# A nanobody against a bacterial STAS domain protein

The starting design is a 113-residue nanobody set against a bacterial STAS domain-containing protein, shown here as a sequence that may be just one of its domains. All structures and binding outcomes are computational estimates, and none has been measured.

Target sequence: MSFKLENHENAKVVTVTESIFFDAVQDFDSAVQQAEEAGAKTVIIDLAGVEMICSSAITTIVKHHMSLQKSGNKLVIAGCNESVMKIMQLLGLNKLMTFADDLPAALKL

Starting nanobody: QVQLQESGGGLVQAGGSLRLSCAASGNISSLDIMGWYRQAPGKEREFVAAIGAFDKTKYADSVKGRFTISRDNAKNTVYLQMNSLKPEDTAVYYCASDAYGYWGQGTQVTVSS

Co-folded model of the target and the binder:
């Protein structure tokens, strides 16, 4: 199981335990959708366990950001390593979405 | 639609080397992850190696130090250099593109003792 959902007081946390490959993108999408449908004001995607991220997983993240924003809710991306953050910056996503250094930091937002 | 074609498999003695190639026919971004999986008879498909953006690589512990993944972006081709082969490396090796969930047809690698 590559994904773990946890409830925190004001947030749902989707923890990604290994890099997202192949068919795992569909499961990733479903896990984030589940957190969103649970009515959380803040959804946190914790990428601390992720060494690599593919373009379709990034597209999935952006999709959920737009959906949450439309509902007045917030998406926070936590724990990106250096290479993942470089990709986000190359795509301009650091200006679109909220990033936190780690899960504890994301939970304070 | 991307199509993946593996080549380079075959029969080799333990301790030998093989180089697998995977040519992609469609557009694959240099940001996409490409890689290799393998499946031995009666076992589940397992991860071998991947290469992603900025040529970042990842290897299964069982192949670290023996296998090297690389790619030629101009040719949309990924290579797996397999050195110091062991009988337990015997499997069908699949090339994969993580961006679209594609798998190749597989190439048989057989390592004899």
């Amino acid at each position: 199981m590559s994904f773990k959902l946890e409830n925190h007081e004001n947030a749902k946390v989707v923890t990604v335990t290994e890099s997202i490959f192949f068919d795992a993108v569909q499961d990733f999408d479903s896990a984030v959708q589940q957190a969103e449908e649970a009515g959380a004001k803040t959804v946190i995607i914790d990428l601390a366990g992720v060494e690599m991220i593919c373009s379709s997983a990034i597209t999935t993240i952006v999709k959920h950001h737009m959906s949450l924003q439309k509902s007045g809710n917030k998406l926070v991306i936590a724990g990106c390593n250096e290479s993942v953050m470089k990709i986000m910056q190359l795509l301009g996503l650091n200006k679109l979405m909220t990033f936190a250094d780690d899960l504890p930091a994301a939970l304070k937002l | 639609q991307v199509q993946l074609q593996e080549s380079g498999g075959g029969l080799v003695q333990a301790g030998g080397s093989l180089r697998l190639s995977c040519a992609a026919s469609g557009n694959i971004s240099s940001l996409d992850i490409m890689g290799w999986y393998r499946q031995a008879p009666g076992k589940e498909r397992e991860f071998v190696a991947a290469i992603g953006a900025f040529d970042k690589t990842k290897y299964a512990d069982s192949v670290k130090g023996r296998f090297t993944i690389s790619r030629d972006n101009a040719k949309n081709t990924v290579y797996l250099q397999m050195n110091s082969l062991k009988p337990e490396d015997t499997a069908v090796y699949y090339c994969a593109s993580d961006a679209y969930g594609y798998w190749g047809q597989g190439t048989q690698v057989t390592v004899s003792s």

Numbering is sequential along each chain, not by an antibody scheme. In CDR1, I33 nestles among target loop residues F21, M52, I53 and C54, while L31 meets target L90 and D32 hydrogen-bonds to target S55. In CDR2, A53 and F54 lean on target I87 in a helix, with F54 also reaching K86. Binder K56 lies along target E51 and M52, and binder K58 forms a salt bridge with E51. Framework Y37 and CDR3 residues A96 and D98 gather around target F22.

Each variant is compared with the parent sequence, meaning the best design up to that point.

## The CDR2 edge and the patch around target M52

What happens when F54I and K56R in CDR2 are combined with A99V in CDR3? The variant is predicted to destabilize the complex. In the parent sequence, F54 covers target K86 and I87, K56 rests against E51 and M52, and A99 only grazes S56. The variant has no reliable placement, so its contacts are unknown. Losing the broad aromatic ring may matter, but the three effects cannot be separated.

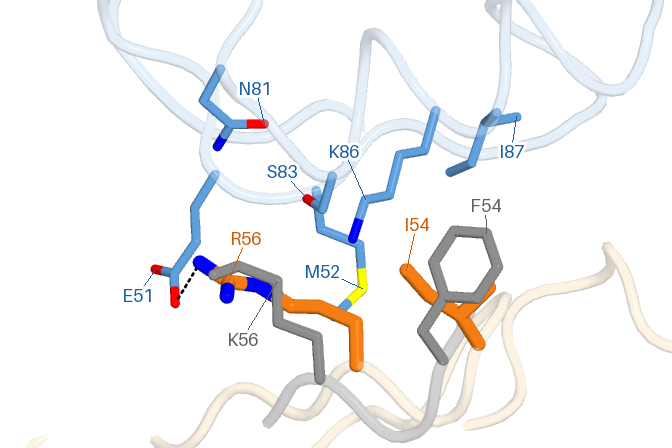
K56R and F54I near target E51, M52, K86 and I87, with old side chains gray, new ones orange and target residues blue. In every panel, a dashed line is a polar contact in that particular model; the description keeps to bonds found in a majority of the models.

How do K56L, A99T and G101Y fare together? They too are predicted to destabilize the complex, and the model settles on no clear arrangement. Leucine removes a positive charge beside target E51, while threonine and tyrosine add bulk where the binder only brushed S56 and F22. Either could contribute.

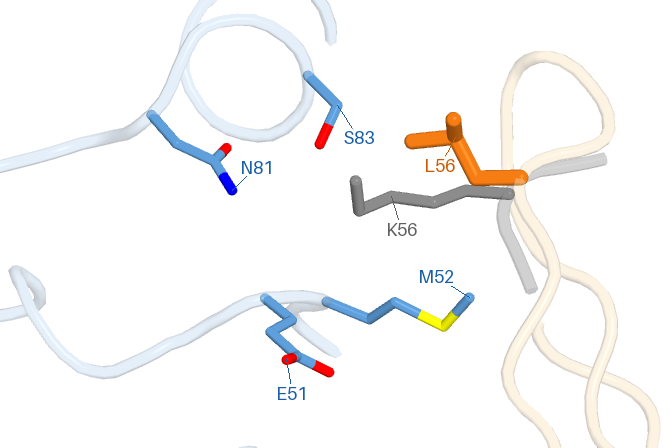
K56L beside target E51, M52, N81 and S83.

What does I33E in CDR1 do alone? Destabilization is predicted, again without a dependable pose. Isoleucine sits among target F21, M52, I53 and C54, a largely nonpolar patch. Glutamate would probably have to shed water there with no positive partner to compensate.

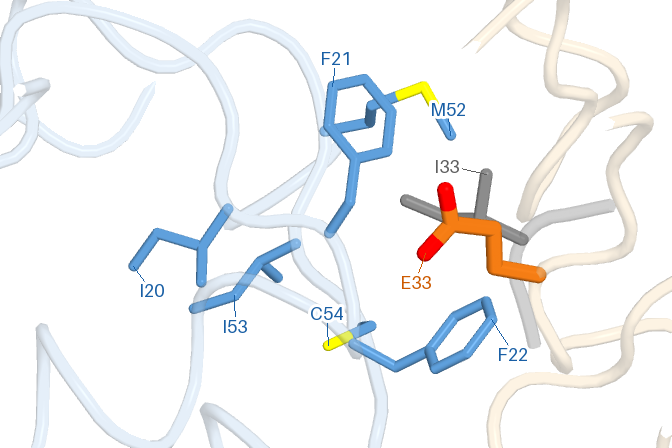
I33E among target F21, M52, I53 and C54.

What about I33M, with A99S and Y100F in CDR3? This combination is predicted to stabilize the complex and becomes the parent sequence. M33 keeps the same neighbors as isoleucine, and its flexible, nonpolar chain plausibly suits them. Neither S99 nor F100 makes a consistent contact in this model. Elsewhere, binder Y37 gains packing and a hydrogen bond with target D23, and F54 reaches target L90. No single replacement can be given the credit.

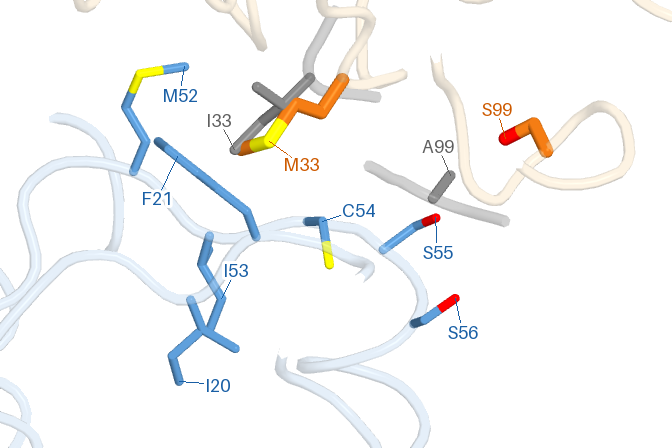
I33M and A99S with target F21, M52, I53, C54, S55 and S56.

## Around target F21, F22 and D23

How does the complex respond to G35S, K58Q and A96K, one in each CDR? The set is predicted to stabilize it, and all three are carried into the new parent sequence. Position 58 trades contact with target F21 and a salt bridge to E51 for a hydrogen bond to S19. Position 96 leaves target F22 and, as lysine, forms a salt bridge with D23, while Y37 lets go of D23. Position 35 stays clear of the target.

Binder D98 also shifts from target C54 to F21 and hydrogen-bonds to the backbone of F22, including through its own backbone. This new polar network is a plausible source of the gain.

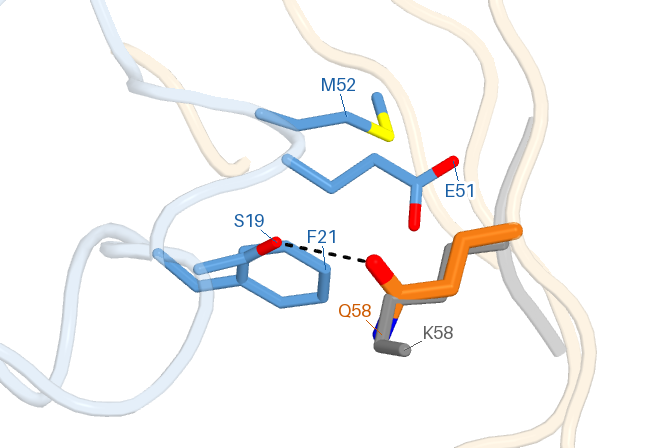
K58Q near target S19, F21, E51 and M52.

What if S35G and K96A restore the original residues, alongside F100N? The prediction is that they destabilize the complex. A96 returns to target F22, which G35 just skims, and N100 loses the light touch F100 now has on F22, S55 and S56. M33 and Y37 pick up contact with F22, and Y37 regains its hydrogen bond to D23. However, the salt bridge to D23 disappears, as do the bonds from D98 to the F22 backbone. That polar arrangement seems worth more than the recovered contacts, although F100N may share the blame.

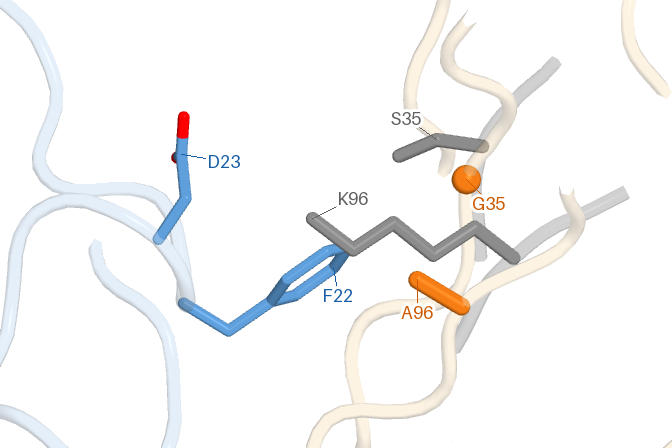
K96A and S35G near target F22 and D23.

What is the effect of M33Y, A50K and F100I? They are predicted to destabilize the complex severely, leaving no trustworthy pose. Tyrosine puts a rigid, bulky ring where methionine fits against target F21 and M52 through C54. Lysine brings length and charge to a spot where little A50 meets F21. Crowding is a reasonable guess, and isoleucine also alters the faint contacts at position 100.

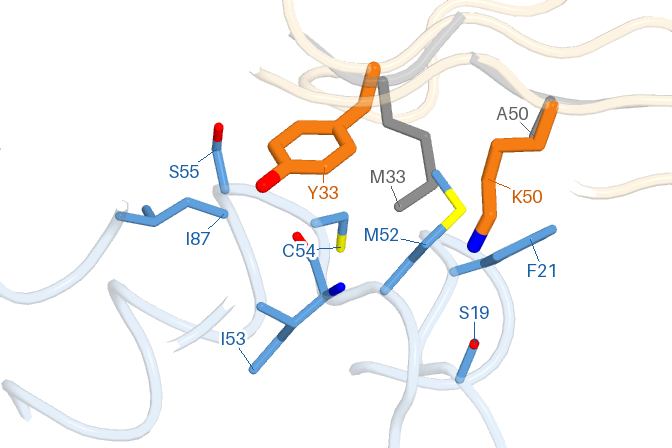
M33Y and A50K near target F21, M52, I53 and C54, with the variant laid onto the parent's pose.

## CDR2 and its neighboring loops

What follows from F54R alone? A large destabilization is predicted, and the binder can no longer be placed with confidence. Phenylalanine lies against target K86 and I87. Arginine likely covers the nonpolar surface less well and brings a positive charge close to that of K86.

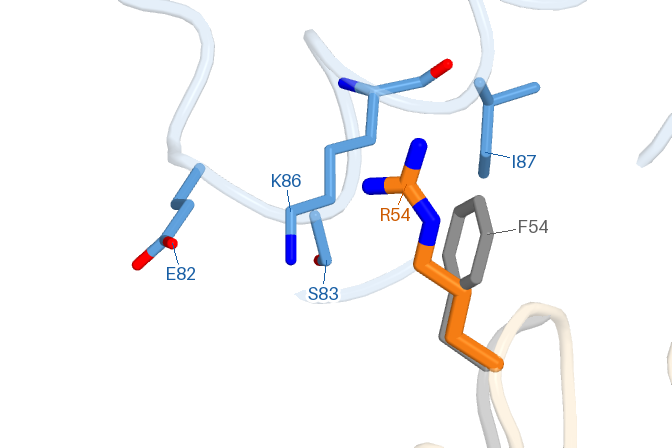
F54R near target E82, S83, K86 and I87, with the variant laid onto the parent's pose.

How does T57K in CDR2 compare? It is predicted to leave the stability of the complex essentially unchanged, and the parent sequence is kept. Both threonine and lysine merely graze target M52, which suggests that the longer chain has room away from the interface.

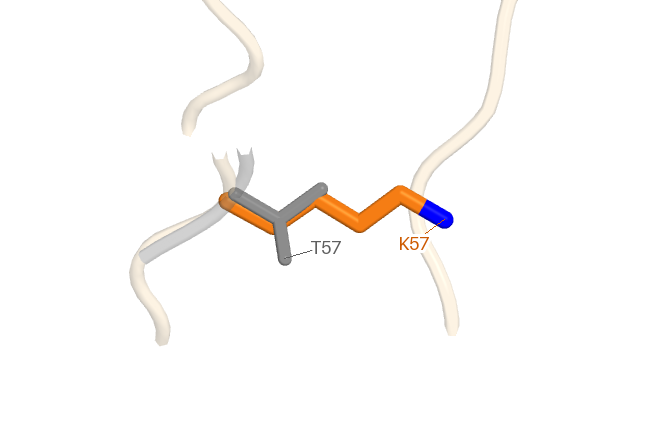
T57K, with no target residue close enough to be drawn.

What comes of K56D, S99A and F100L? Together they are predicted to destabilize the complex sharply, with no clear pose remaining. In the current parent sequence, K56 touches target M52 and forms a salt bridge with E51, which aspartate would be expected to repel. S99 now hydrogen-bonds to target S55 and, through backbone, to S56, and alanine lacks its hydroxyl. F100L changes a marginal contact. The charge reversal is a likely contributor, but it is not tested alone.

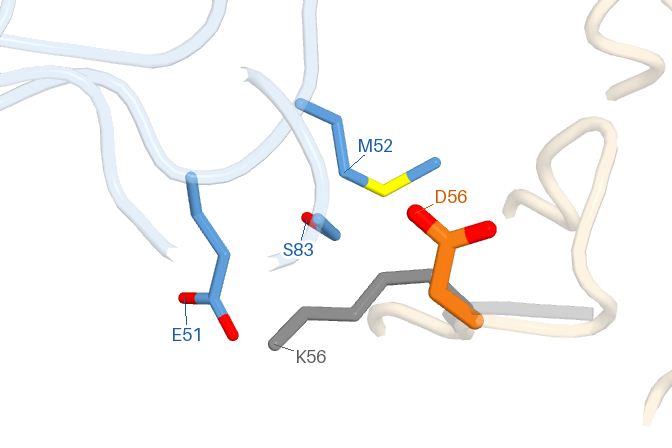
K56D near target E51, M52 and S83, with the variant laid onto the parent's pose.

Where do L31E, D98S and F100N lead? Strong destabilization is predicted, and the placement becomes uncertain. Glutamate puts a charge where leucine meets nonpolar target L90. Serine shortens D98, which lies against target F21 and F22 and bonds to the F22 backbone, and asparagine removes the ring at position 100. Several parts of the interface may suffer at once.

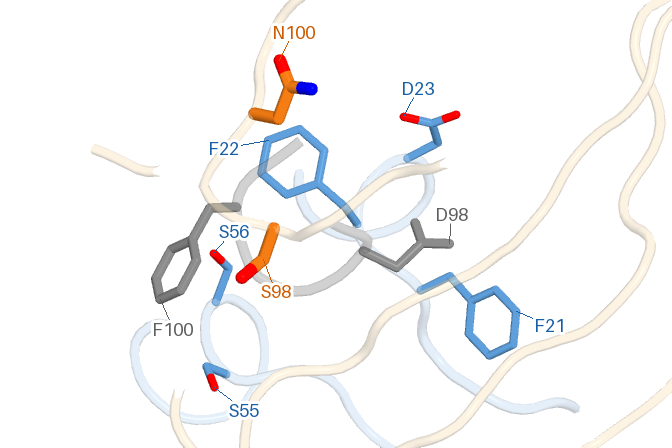
D98S and F100N near target F21, F22, D23, S55 and S56, with the variant laid onto the parent's pose.

What does T57D do by itself? It is predicted to destabilize the complex greatly. Aspartate grazes target M52 just as threonine does, so the local contact offers no explanation. Farther away, binder K96 swaps its salt bridge with D23 for contact with F22, Y37 returns to D23, and D98 loses F21 and its backbone-to-backbone bond with F22. Since lysine is tolerated here, negative charge may be the problem, perhaps by disturbing CDR2 or repelling target E51.

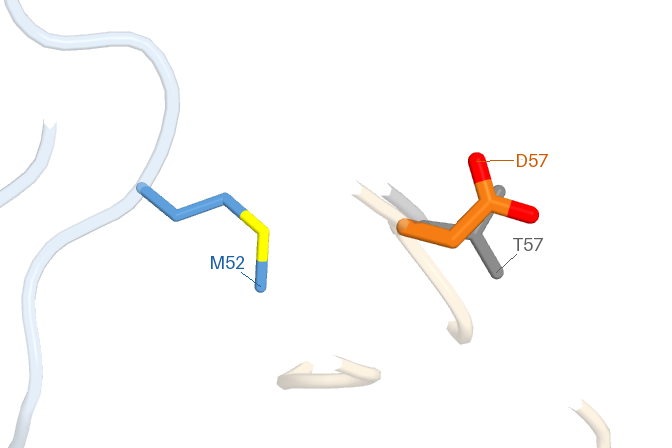
T57D beside target M52.

## The helix at target I87 and the loop at M52

How do L31F, A53D and F100Y perform? The predicted result is a much less stable complex, though a pose is retained. F31 no longer holds the contact leucine made with target L90. D53 still lies against target I87, but now sets a carboxylate on a hydrocarbon side chain, probably at a cost. Y100 brushes only F22, where phenylalanine also skimmed S55 and S56.

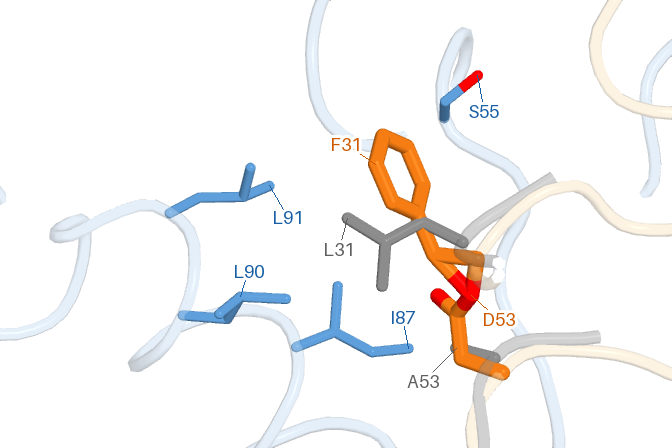
L31F and A53D near target S55, I87, L90 and L91.

What happens with D32E, M33R and A50D? They are predicted to destabilize the complex heavily, and no convincing pose emerges. D32 has only slight contact with target S55 in the parent sequence. The other replacements put charges against F21 and the nonpolar patch around M52. Together with I33E, this suggests that neither charge suits position 33, although arginine is not tested alone.

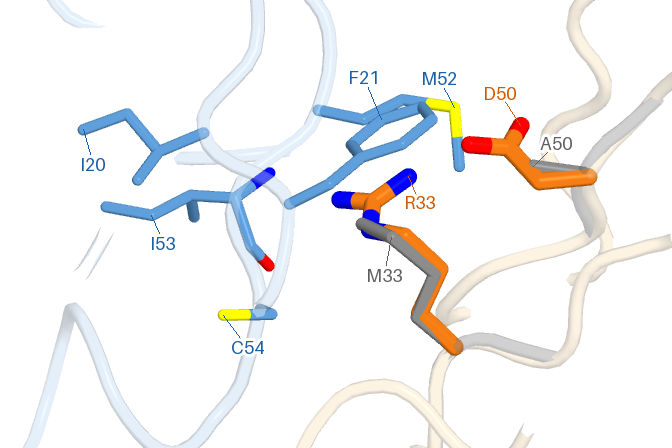
M33R and A50D near target I20, F21, M52, I53 and C54, with the variant laid onto the parent's pose.

What is the outcome of A53Y, Q58N and K96S? The model predicts marked destabilization and cannot position the variant reliably. Tyrosine may be too large for the space alanine occupies against target I87. Asparagine may fall short of S19, which glutamine reaches, and serine cannot form a salt bridge with D23. Their separate shares are unknown.

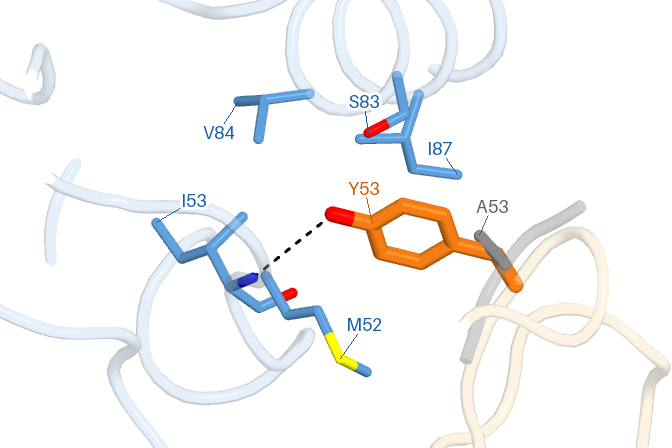
A53Y near target M52, I53, S83, V84 and I87.

How does I51Q in CDR2 affect the complex? This replacement is predicted to stabilize it and is carried forward. Isoleucine and glutamine each make only glancing contact with target M52, so the contacts do not explain the gain. An effect on the shape of CDR2 is possible.

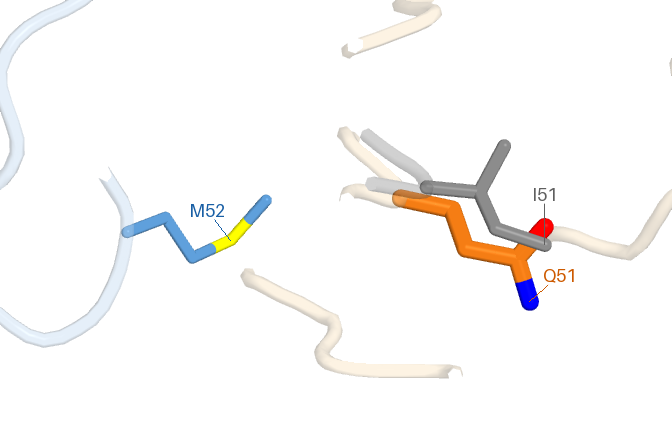
I51Q beside target M52.

## What the target wants from a binder

The best design overall carries I33M, G35S, I51Q, K58Q, A96K, A99S and Y100F. It is predicted to form a far more stable complex than the starting design, with moderate confidence in the modelled interface.

Final nanobody: QVQLQESGGGLVQAGGSLRLSCAASGNISSLDMMSWYRQAPGKEREFVAAQGAFDKTQYADSVKGRFTISRDNAKNTVYLQMNSLKPEDTAVYYCKSDSFGYWGQGTQVTVSS

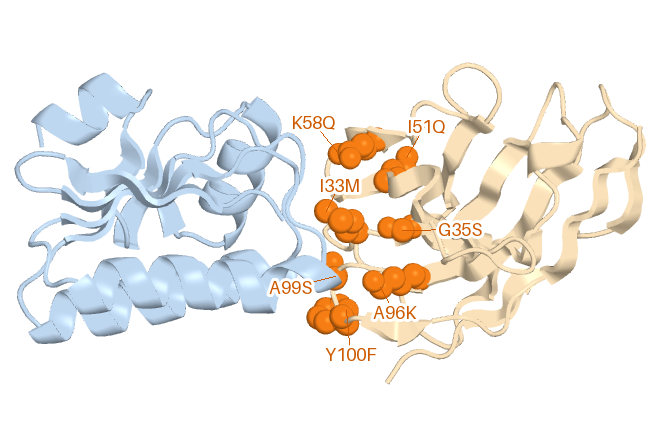
The whole final complex, with the target pale blue, the binder pale orange and side chains that differ from the start as orange spheres.

The predictions favor a nonpolar center. Binder M33 fills the patch formed by target F21, M52, I53 and C54, with F47 and a small A50 also against F21. Along the target helix, they favor leucine at binder position 31 against L90, alanine at 53 against I87, and phenylalanine at 54 over K86 and I87.

Around that center, they favor matched polar partners: binder K56 with target E51, K96 with D23, Q58 with S19, D98 with the F22 backbone, and S99 with S56 through a backbone hydrogen bond. Glutamine is preferred to isoleucine at position 51, despite making little contact.

The clearest things to avoid, each tested alone, are glutamate at binder position 33, arginine at 54 and aspartate at 57. Combined replacements also argue, less directly, against charge or bulk at 50 and 53, charge at 31, a rigid ring at 33, and giving up the lysines that face target E51 and D23.